Researcher: The starting design is an antibody Fv against a lipocalin-like domain-containing protein from Chitinophaga.

Target: MKKLMTSFLALTILAFVSCKKDHDDVPTPAGIAGTYTLYEVEQYNPPSTHALPNDEGEHGKLIVTVSSETAAKVQLLLYKNDQKEADETFDCKIGKDADGDIFLTTVDDNKNAAYFFDNEVDFYAVPGFRLGDRK

Starting design: VH: EVKLVESGGGLGQPGGSLRLSCATSGFTLNLQTMNWARQPPGKALEWLGFIRDIYGEDTTEYSASVKGRFTISRDNSQGILYLQMNTLRAEDSATYYCARDRRRAIAYWGQGTSVTVSS VL: DVLMTQTPLSLPVSLGDQASISCRFSQSLLQSSGNTYIEWYLQKSGQSPKLLIYKASNRASGVPDRFSGSGSGTDFTLKISRVEAEDLGVYYCFQQTHRPYTFGGGTKLEIK

Predicted starting complex, target first:
Amino acid sequence: MKKLMTSFLALTILAFVSCKKDHDDVPTPAGIAGTYTLYEVEQYNPPSTHALPNDEGEHGKLIVTVSSETAAKVQLLLYKNDQKEADETFDCKIGKDADGDIFLTTVDDNKNAAYFFDNEVDFYAVPGFRLGDRK
Amino acid sequence: EVKLVESGGGLGQPGGSLRLSCATSGFTLNLQTMNWARQPPGKALEWLGFIRDIYGEDTTEYSASVKGRFTISRDNSQGILYLQMNTLRAEDSATYYCARDRRRAIAYWGQGTSVTVSS
Amino acid sequence: DVLMTQTPLSLPVSLGDQASISCRFSQSLLQSSGNTYIEWYLQKSGQSPKLLIYKASNRASGVPDRFSGSGSGTDFTLKISRVEAEDLGVYYCFQQTHRPYTFGGGTKLEIK
Repeated sequence: MKKLMTSFLALTILAFVSCKKDHDDVPTPAGIAGTYTLYEVEQYNPPSTHALPNDEGEHGKLIVTVSSETAAKVQLLLYKNDQKEADETFDCKIGKDADGDIFLTTVDDNKNAAYFFDNEVDFYAVPGFRLGDRK
Repeated sequence: EVKLVESGGGLGQPGGSLRLSCATSGFTLNLQTMNWARQPPGKALEWLGFIRDIYGEDTTEYSASVKGRFTISRDNSQGILYLQMNTLRAEDSATYYCARDRRRAIAYWGQGTSVTVSS
Repeated sequence: DVLMTQTPLSLPVSLGDQASISCRFSQSLLQSSGNTYIEWYLQKSGQSPKLLIYKASNRASGVPDRFSGSGSGTDFTLKISRVEAEDLGVYYCFQQTHRPYTFGGGTKLEIK
């Protein structure tokens, strides 16, 4: 995964963003469902930040589905042009932080996987990387 | 409910060191990106750096003015954020603030602690 | 590094006036996602900064609707439709699109 993410830093796309809904409201659990387009990949070590989509045809998205007030699934899809380079699914629990903002933790190891704000999500389930995503 | 309180300010000597503390409550410290900023008397605010949450592997970034001299760290069990200030200079005299992000904005600020570096 | 210029440095007003404060950047703050991470703060004398606007145009919780942010690319503006006494102080713009993050030089909103 980390080596795939490192080589993937040379890929560009625009994908579909679902209808924008609101301004500045804290999302509800049902409100986090949707398709989020990757717009940024950040590597922590060595530090780098890369915009997506890029000129080499690299792009990606997260598909978030919500099955209950406490359960969600996240599918990470990465592409180069029309070729799917990765398809990973994460089973998650839904939580709220002290501000009432929604986050996800992975069921397998209870690690923080995602943080939702406005129409965006930061995705952390790939070790060493943050994926910035927007719907 | 979210609370940030800086302490440890005071008088320092050029070339010396000080360590500032930021006591936090009302949130889980290691799940938040935390910032330090400062304001010299009568001057503009200056961002100094941040420490990422545990999922950003506690990595730090700094402004050029303090990189290599200042270090941000935290003790998650005690809920305390630190700024270690080494090789102090007169231009480090300022009020120092710790601050917490929310929604990609620095939404929560402490009241500040004053540092004076005399020649 | 991104260079930024906040103007004016001092803005004398009468209560009830409209006020307008500008930030200009050497590089675009627009990301491919359409998001722009610029914030506006008010700092009253002896106090810590208070967040007014984030993501260029979103009002923070509890901020009156007389405050509005606008702009895109390299030019951003904070407007106060009717200045009240509680609005006096120093305003800062701040960007967190490009590292290192930077504050503007400040605008003192004061009575004529």

How does it sit?

Modeller: Every structure and binding outcome here is predicted, and none is measured. Numbering runs sequentially along each chain; antibody residues carry VH or VL, and the rest are the target's.

The Fv covers an acidic surface dotted with aromatics. In CDR-H3, VH Arg100 and VH Arg102 pair with Asp99, VH Arg103 with Asp118, and VH Arg104 with Asp122. VH Arg52 and VL Arg99 share Glu42. CDR-H2 lies against Tyr44, Asn112 and Tyr124, while CDR-L1 meets Tyr39, Glu120 and Arg134.

Researcher: For the first round, does VL Ser33 to Ile, in CDR-L1, strengthen, weaken or preserve binding?

Modeller: Preserves it, by this estimate. Isoleucine keeps the Tyr39 contact and backbone hydrogen bond to Arg134, and adds packing on Thr37 and Pro53, without evident benefit. The starting design remains the incumbent, our best so far.

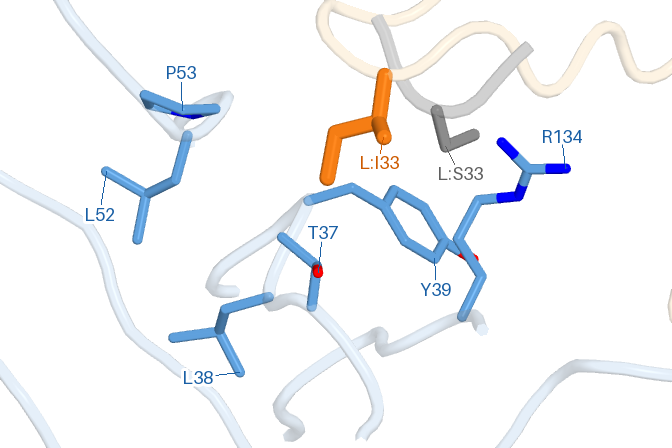
VL Ser33 to Ile near Thr37, Tyr39, Pro53 and Arg134, with the old side chain gray, the new orange and target residues blue. Dashes in these pictures mark polar contacts in a single prediction; a bond that most other predictions lack is treated as absent in the text.

Researcher: Do VH Gly26 to Leu and VL Tyr54 to His make a weaker binder?

Modeller: Not weaker, just about equivalent in the prediction. VH position 26 only grazes Ala98 either way. The framework histidine brushes Asp118, as tyrosine does, plus Asp24. Both seem peripheral, and neither is kept.

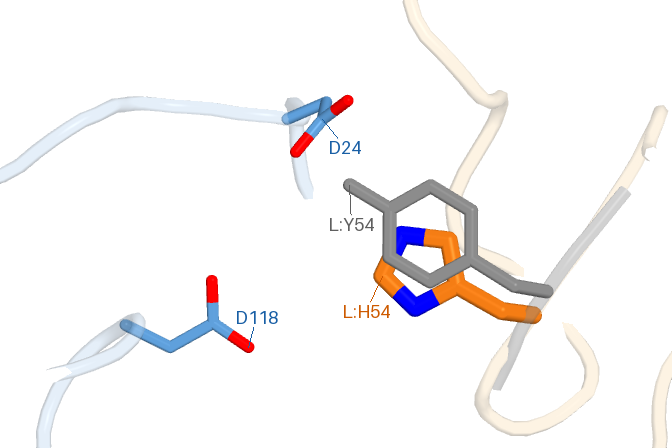
VL Tyr54 to His near Asp24 and Asp118.

Researcher: Predict how VL Ser32 to Gly with VL Arg99 to Glu shifts affinity.

Modeller: Downward; affinity likely drops sharply. The serine hydrogen-bonds to the Leu52 backbone, and the CDR-L3 arginine pairs with Glu42. The variant has no reliable placement to inspect, but glutamate facing Glu42 plausibly turns attraction into repulsion.

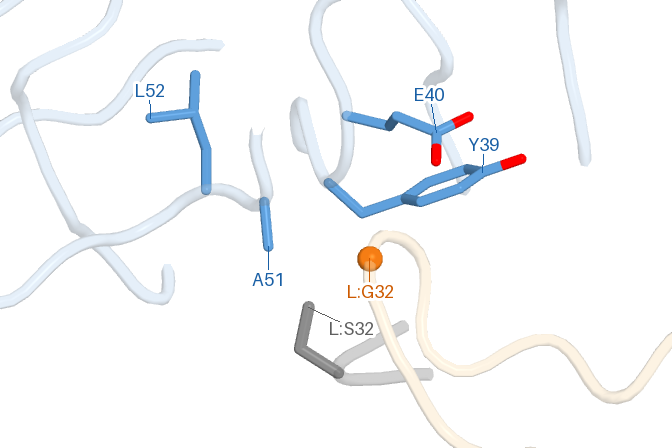
VL Ser32 to Gly, overlaid on the earlier design's pose, near Tyr39, Glu40, Ala51 and Leu52.

Researcher: VH Leu31 to Tyr with VH Arg103 to Asp: keep or toss?

Modeller: Toss; predicted binding is far worse, and the complex's arrangement becomes uncertain. The CDR-H1 leucine only skims Asn112, whereas the arginine rests on Phe117 and pairs with Asp118. I suspect the charge reversal, though the replacements aren't separated.

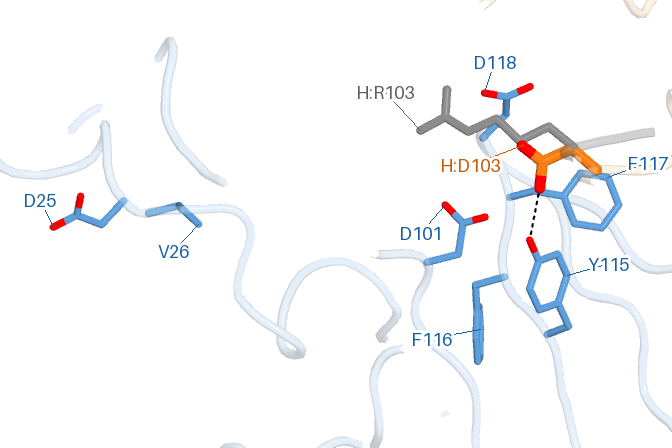
VH Arg103 to Asp near Asp101, Phe117 and Asp118.

Researcher: Would I regret ordering VH Arg52 to Gln with VH Arg102 to Lys?

Modeller: Probably; modelled binding gets much worse, again without a trustworthy pose. Glutamine cannot reproduce the salt bridge to Glu42. Lysine keeps its charge but lacks the branched tip that may let VH Arg102 hold both Asp99 and Asp101.

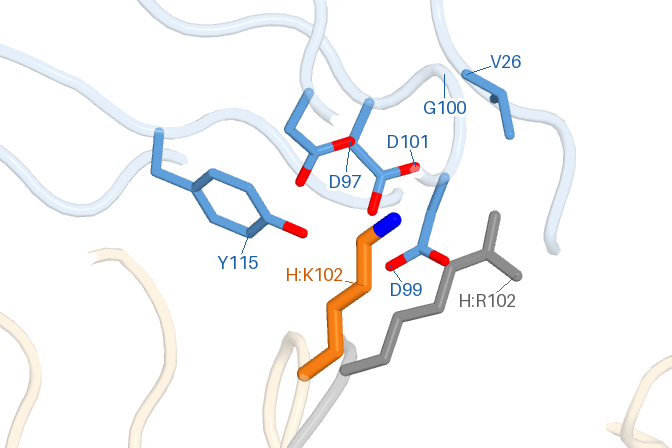
VH Arg102 to Lys, overlaid on the earlier design's pose, near Asp97, Asp99 and Asp101.

Researcher: What is your estimate for VH Gln32 to Lys with VL Gln31 to Arg?

Modeller: Stronger binding, by this estimate. These CDR-H1 and CDR-L1 glutamines sit beside acids they hardly engage. Now the lysine forms a salt bridge with Asp97, and the arginine with Glu40. Together they apparently outweigh the arginine's closeness to Arg130 and a lost hydrogen bond from VL Tyr37 to Tyr39. This becomes the incumbent.

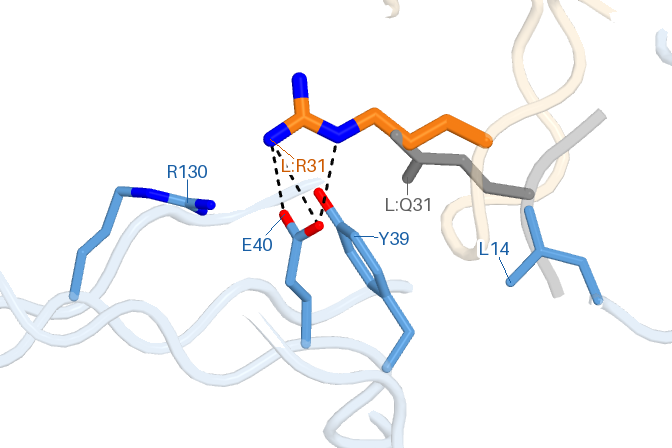
VL Gln31 to Arg near Tyr39, Glu40 and Arg130.

Researcher: Do VH Ile54 to Thr and VH Tyr55 to Phe, in CDR-H2, weaken it?

Modeller: No, it is predicted to be far stronger. Isoleucine has no lasting contact, whereas threonine hydrogen-bonds to Asn112 through backbone and side chain. Phenylalanine gives up tyrosine's hydrogen bond to the Asn112 backbone, but extends its packing from Asn112 and Tyr124 to Phe103, Ala113, Ala114 and Tyr115. Shedding the hydroxyl may let the ring settle into this largely hydrophobic pocket. The pair shares the credit and joins the incumbent.

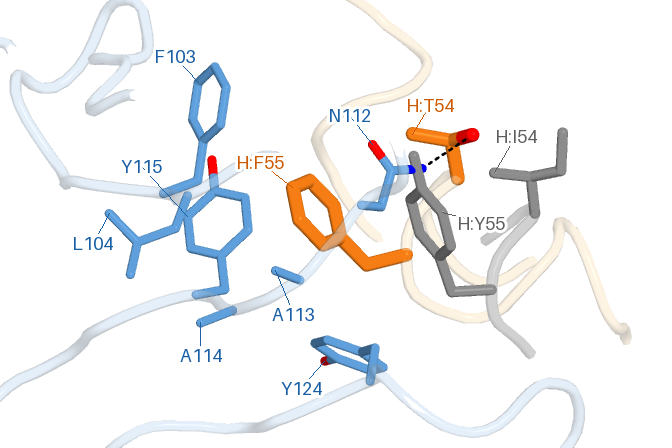
VH Ile54 to Thr and VH Tyr55 to Phe near Phe103, Asn112, Tyr115 and Tyr124.

Researcher: Which way does affinity move with VH Phe55 to Trp and VH Arg102 to His?

Modeller: Likely steeply downward. Tryptophan hydrogen-bonds to Asn112 but loses Phe103, Ala113 and Ala114, and VH Thr54 lets go of Asn112. Histidine, mostly uncharged, still touches Asp99 but forms neither of arginine's salt bridges.

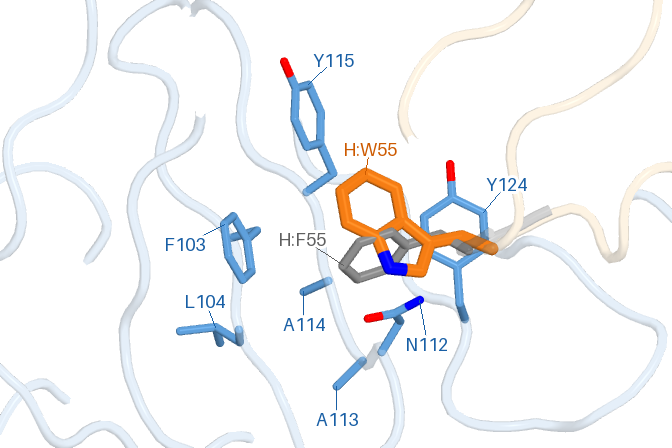
VH Phe55 to Trp near Phe103, Asn112, Ala114 and Tyr124.

Researcher: VH Lys32 to Tyr with VH Phe55 to Trp: keep or toss?

Modeller: Toss; computed binding worsens greatly. Tyrosine offers a hydrogen bond to Asp97 where lysine pairs with both Asp97 and Asp99. Tryptophan packs against only Asn112 and Tyr124. It seems too bulky for the pocket, although both its rounds include another replacement.

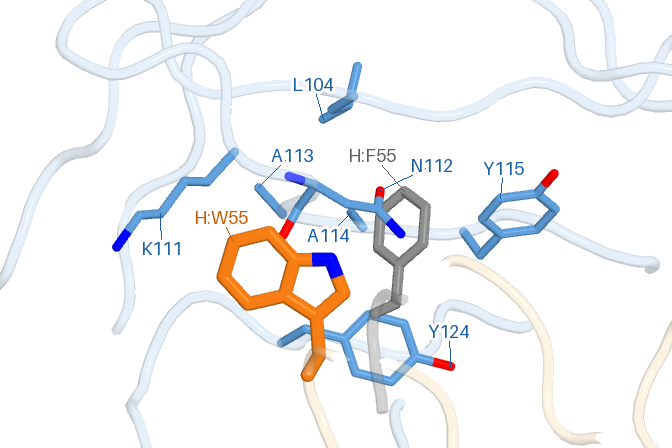
VH Phe55 to Trp near Asn112, Tyr115 and Tyr124.

Researcher: Would I regret ordering VL Ser32 to Gly alone?

Modeller: No, it is expected to improve binding. In the incumbent, serine hydrogen-bonds to the Tyr39 backbone. Glycine instead takes over the backbone bond to Arg134 from VL Ser33, which now packs on Glu120, while VL Asn35 gains a hydrogen bond to Asn119. Glycine's flexibility probably lets the loop resettle, and it is carried forward. That points to VL Arg99 to Glu as the trouble in round three, albeit on a different background.

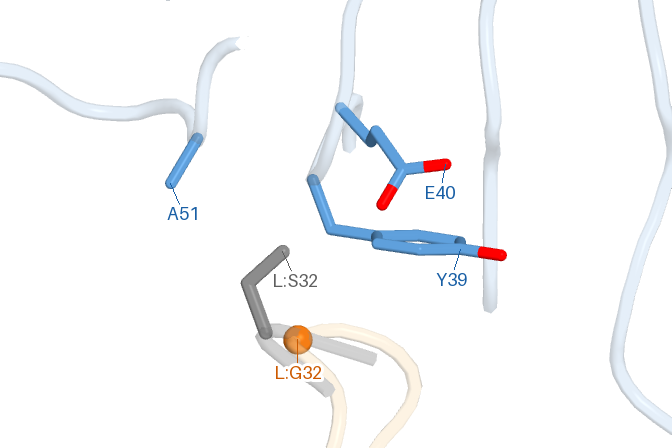
VL Ser32 to Gly near Tyr39, Glu40 and Ala51.

Researcher: Do VH Leu31 to Ala and VH Arg100 to Lys strengthen, weaken or preserve binding?

Modeller: Weaken it, by this estimate. Alanine loses leucine's light contacts with Asp97, Phe103 and Tyr115, while lysine keeps the Asp99 salt bridge. Such small differences don't clearly explain the decline.

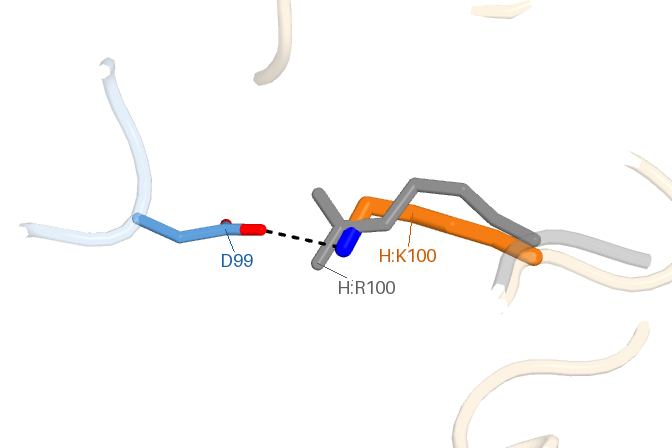
VH Arg100 to Lys beside Asp99.

Researcher: Do VH Gly56 to Phe and VL Gly32 to Leu make a weaker binder?

Modeller: Yes, a much weaker one in the model. Where the CDR-H2 glycine just brushes Tyr44 and Tyr124, phenylalanine packs on Glu42, Tyr44 and Arg130, but VH Arg52 loses Tyr44 and VH Thr54 loses its backbone bond to Asn112. Leucine trades the Arg134 bond for contact with Ala51. Added bulk may disturb either loop.

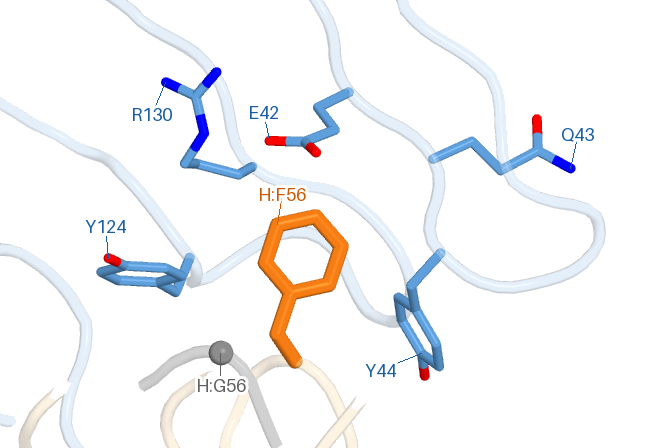
VH Gly56 to Phe near Glu42, Tyr44, Tyr124 and Arg130.

Researcher: Predict how VH Phe55 to Ile shifts affinity.

Modeller: Downward; affinity likely falls a long way. Isoleucine retains only Asn112 and Tyr124 from the pocket, and VH Thr54 loses its bonds to Asn112. This lone replacement suggests that hydrophobicity is not enough: the flat ring seems to fill the pocket and position its neighbour.

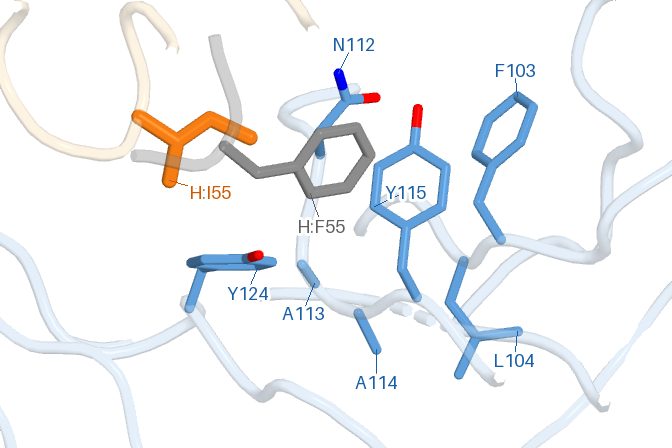
VH Phe55 to Ile near Phe103, Asn112, Tyr115 and Tyr124.

Researcher: VH Thr54 to Gly with VL Arg99 to Val: keep or toss?

Modeller: Toss; predicted binding is much poorer. Glycine lacks threonine's hydroxyl and scarcely meets Asn112, while valine cannot pair with Glu42 and makes no stable contact. Two polar anchors go together, so their shares are unknown.

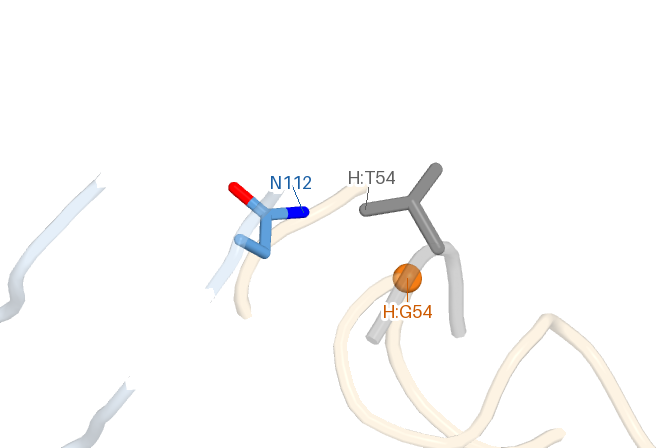
VH Thr54 to Gly beside Asn112.

Researcher: Would I regret ordering VH Glu57 to Ile with VH Arg103 to Lys?

Modeller: Probably; computed binding gets far worse. In CDR-H2, isoleucine keeps Tyr44 but loses glutamate's Pro127 contact and hydrogen bond to the Gly128 backbone. VH Thr54 also releases Asn112. Lysine stays on Phe117 and gains an Asp118 salt bridge that the incumbent's arginine lacks, so I lean towards CDR-H2 as the cause.

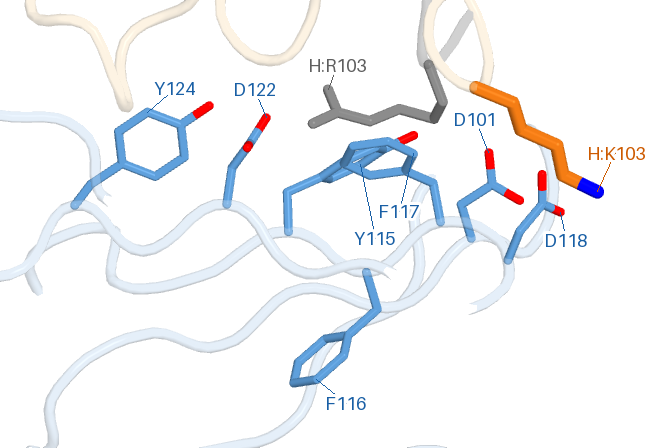
VH Arg103 to Lys near Phe117 and Asp118.

Researcher: What is your estimate for VH Arg100 to Gln with VH Arg102 to Tyr?

Modeller: Greatly weakened binding, by this estimate. Glutamine has no steady partner and tyrosine merely grazes Asp101. Both arginines' salt bridges to Asp99 vanish, as does the one to Asp101, suggesting that this acidic loop needs positive partners.

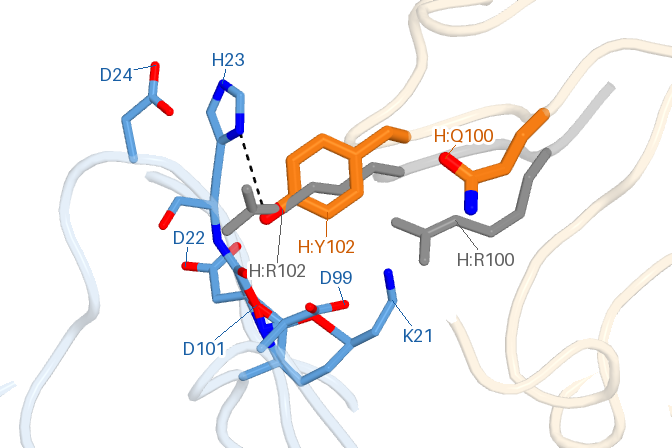
VH Arg100 to Gln and VH Arg102 to Tyr near Asp99 and Asp101.

Researcher: Which design is best overall?

Modeller: The incumbent from round ten, with a confidently modelled interface and far better predicted binding than the start. It carries VH Gln32 to Lys, VH Ile54 to Thr, VH Tyr55 to Phe, VL Gln31 to Arg and VL Ser32 to Gly.

Its sequence: VH: EVKLVESGGGLGQPGGSLRLSCATSGFTLNLKTMNWARQPPGKALEWLGFIRDTFGEDTTEYSASVKGRFTISRDNSQGILYLQMNTLRAEDSATYYCARDRRRAIAYWGQGTSVTVSS VL: DVLMTQTPLSLPVSLGDQASISCRFSQSLLRGSGNTYIEWYLQKSGQSPKLLIYKASNRASGVPDRFSGSGSGTDFTLKISRVEAEDLGVYYCFQQTHRPYTFGGGTKLEIK

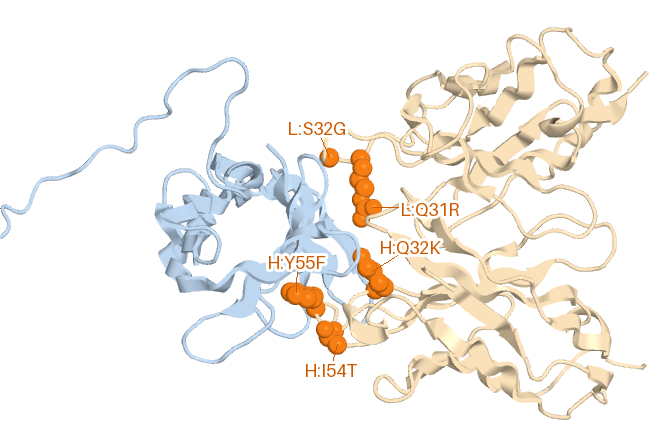
The final complex, with the target pale blue, the binder pale orange and side chains that differ from the start as orange spheres.

Researcher: What does this target want from a binder?

Modeller: The predictions favor positive side chains facing its acids: VH Lys32, VH Arg100 and VH Arg102 at the Asp97, Asp99 and Asp101 cluster, VH Arg52 and VL Arg99 at Glu42, and VL Arg31 at Glu40. VH Arg103 and VH Arg104 rest on Phe117, the latter also pairing with Glu120 and Asp122.

They also favor phenylalanine at VH 55 in the pocket lined by Phe103, Tyr115 and Tyr124, threonine at VH 54 bonding to Asn112, glutamate at VH 57 reaching the Gly128 backbone, and glycine at VL 32.

They argue against neutralizing or reversing those positive charges, putting a bulkier or non-aromatic side chain at VH 55, or enlarging the glycines at VH 56 and VL 32. The clearest evidence is for VH Phe55 and VL Gly32, since the other preferences rest on paired replacements or contacts alone.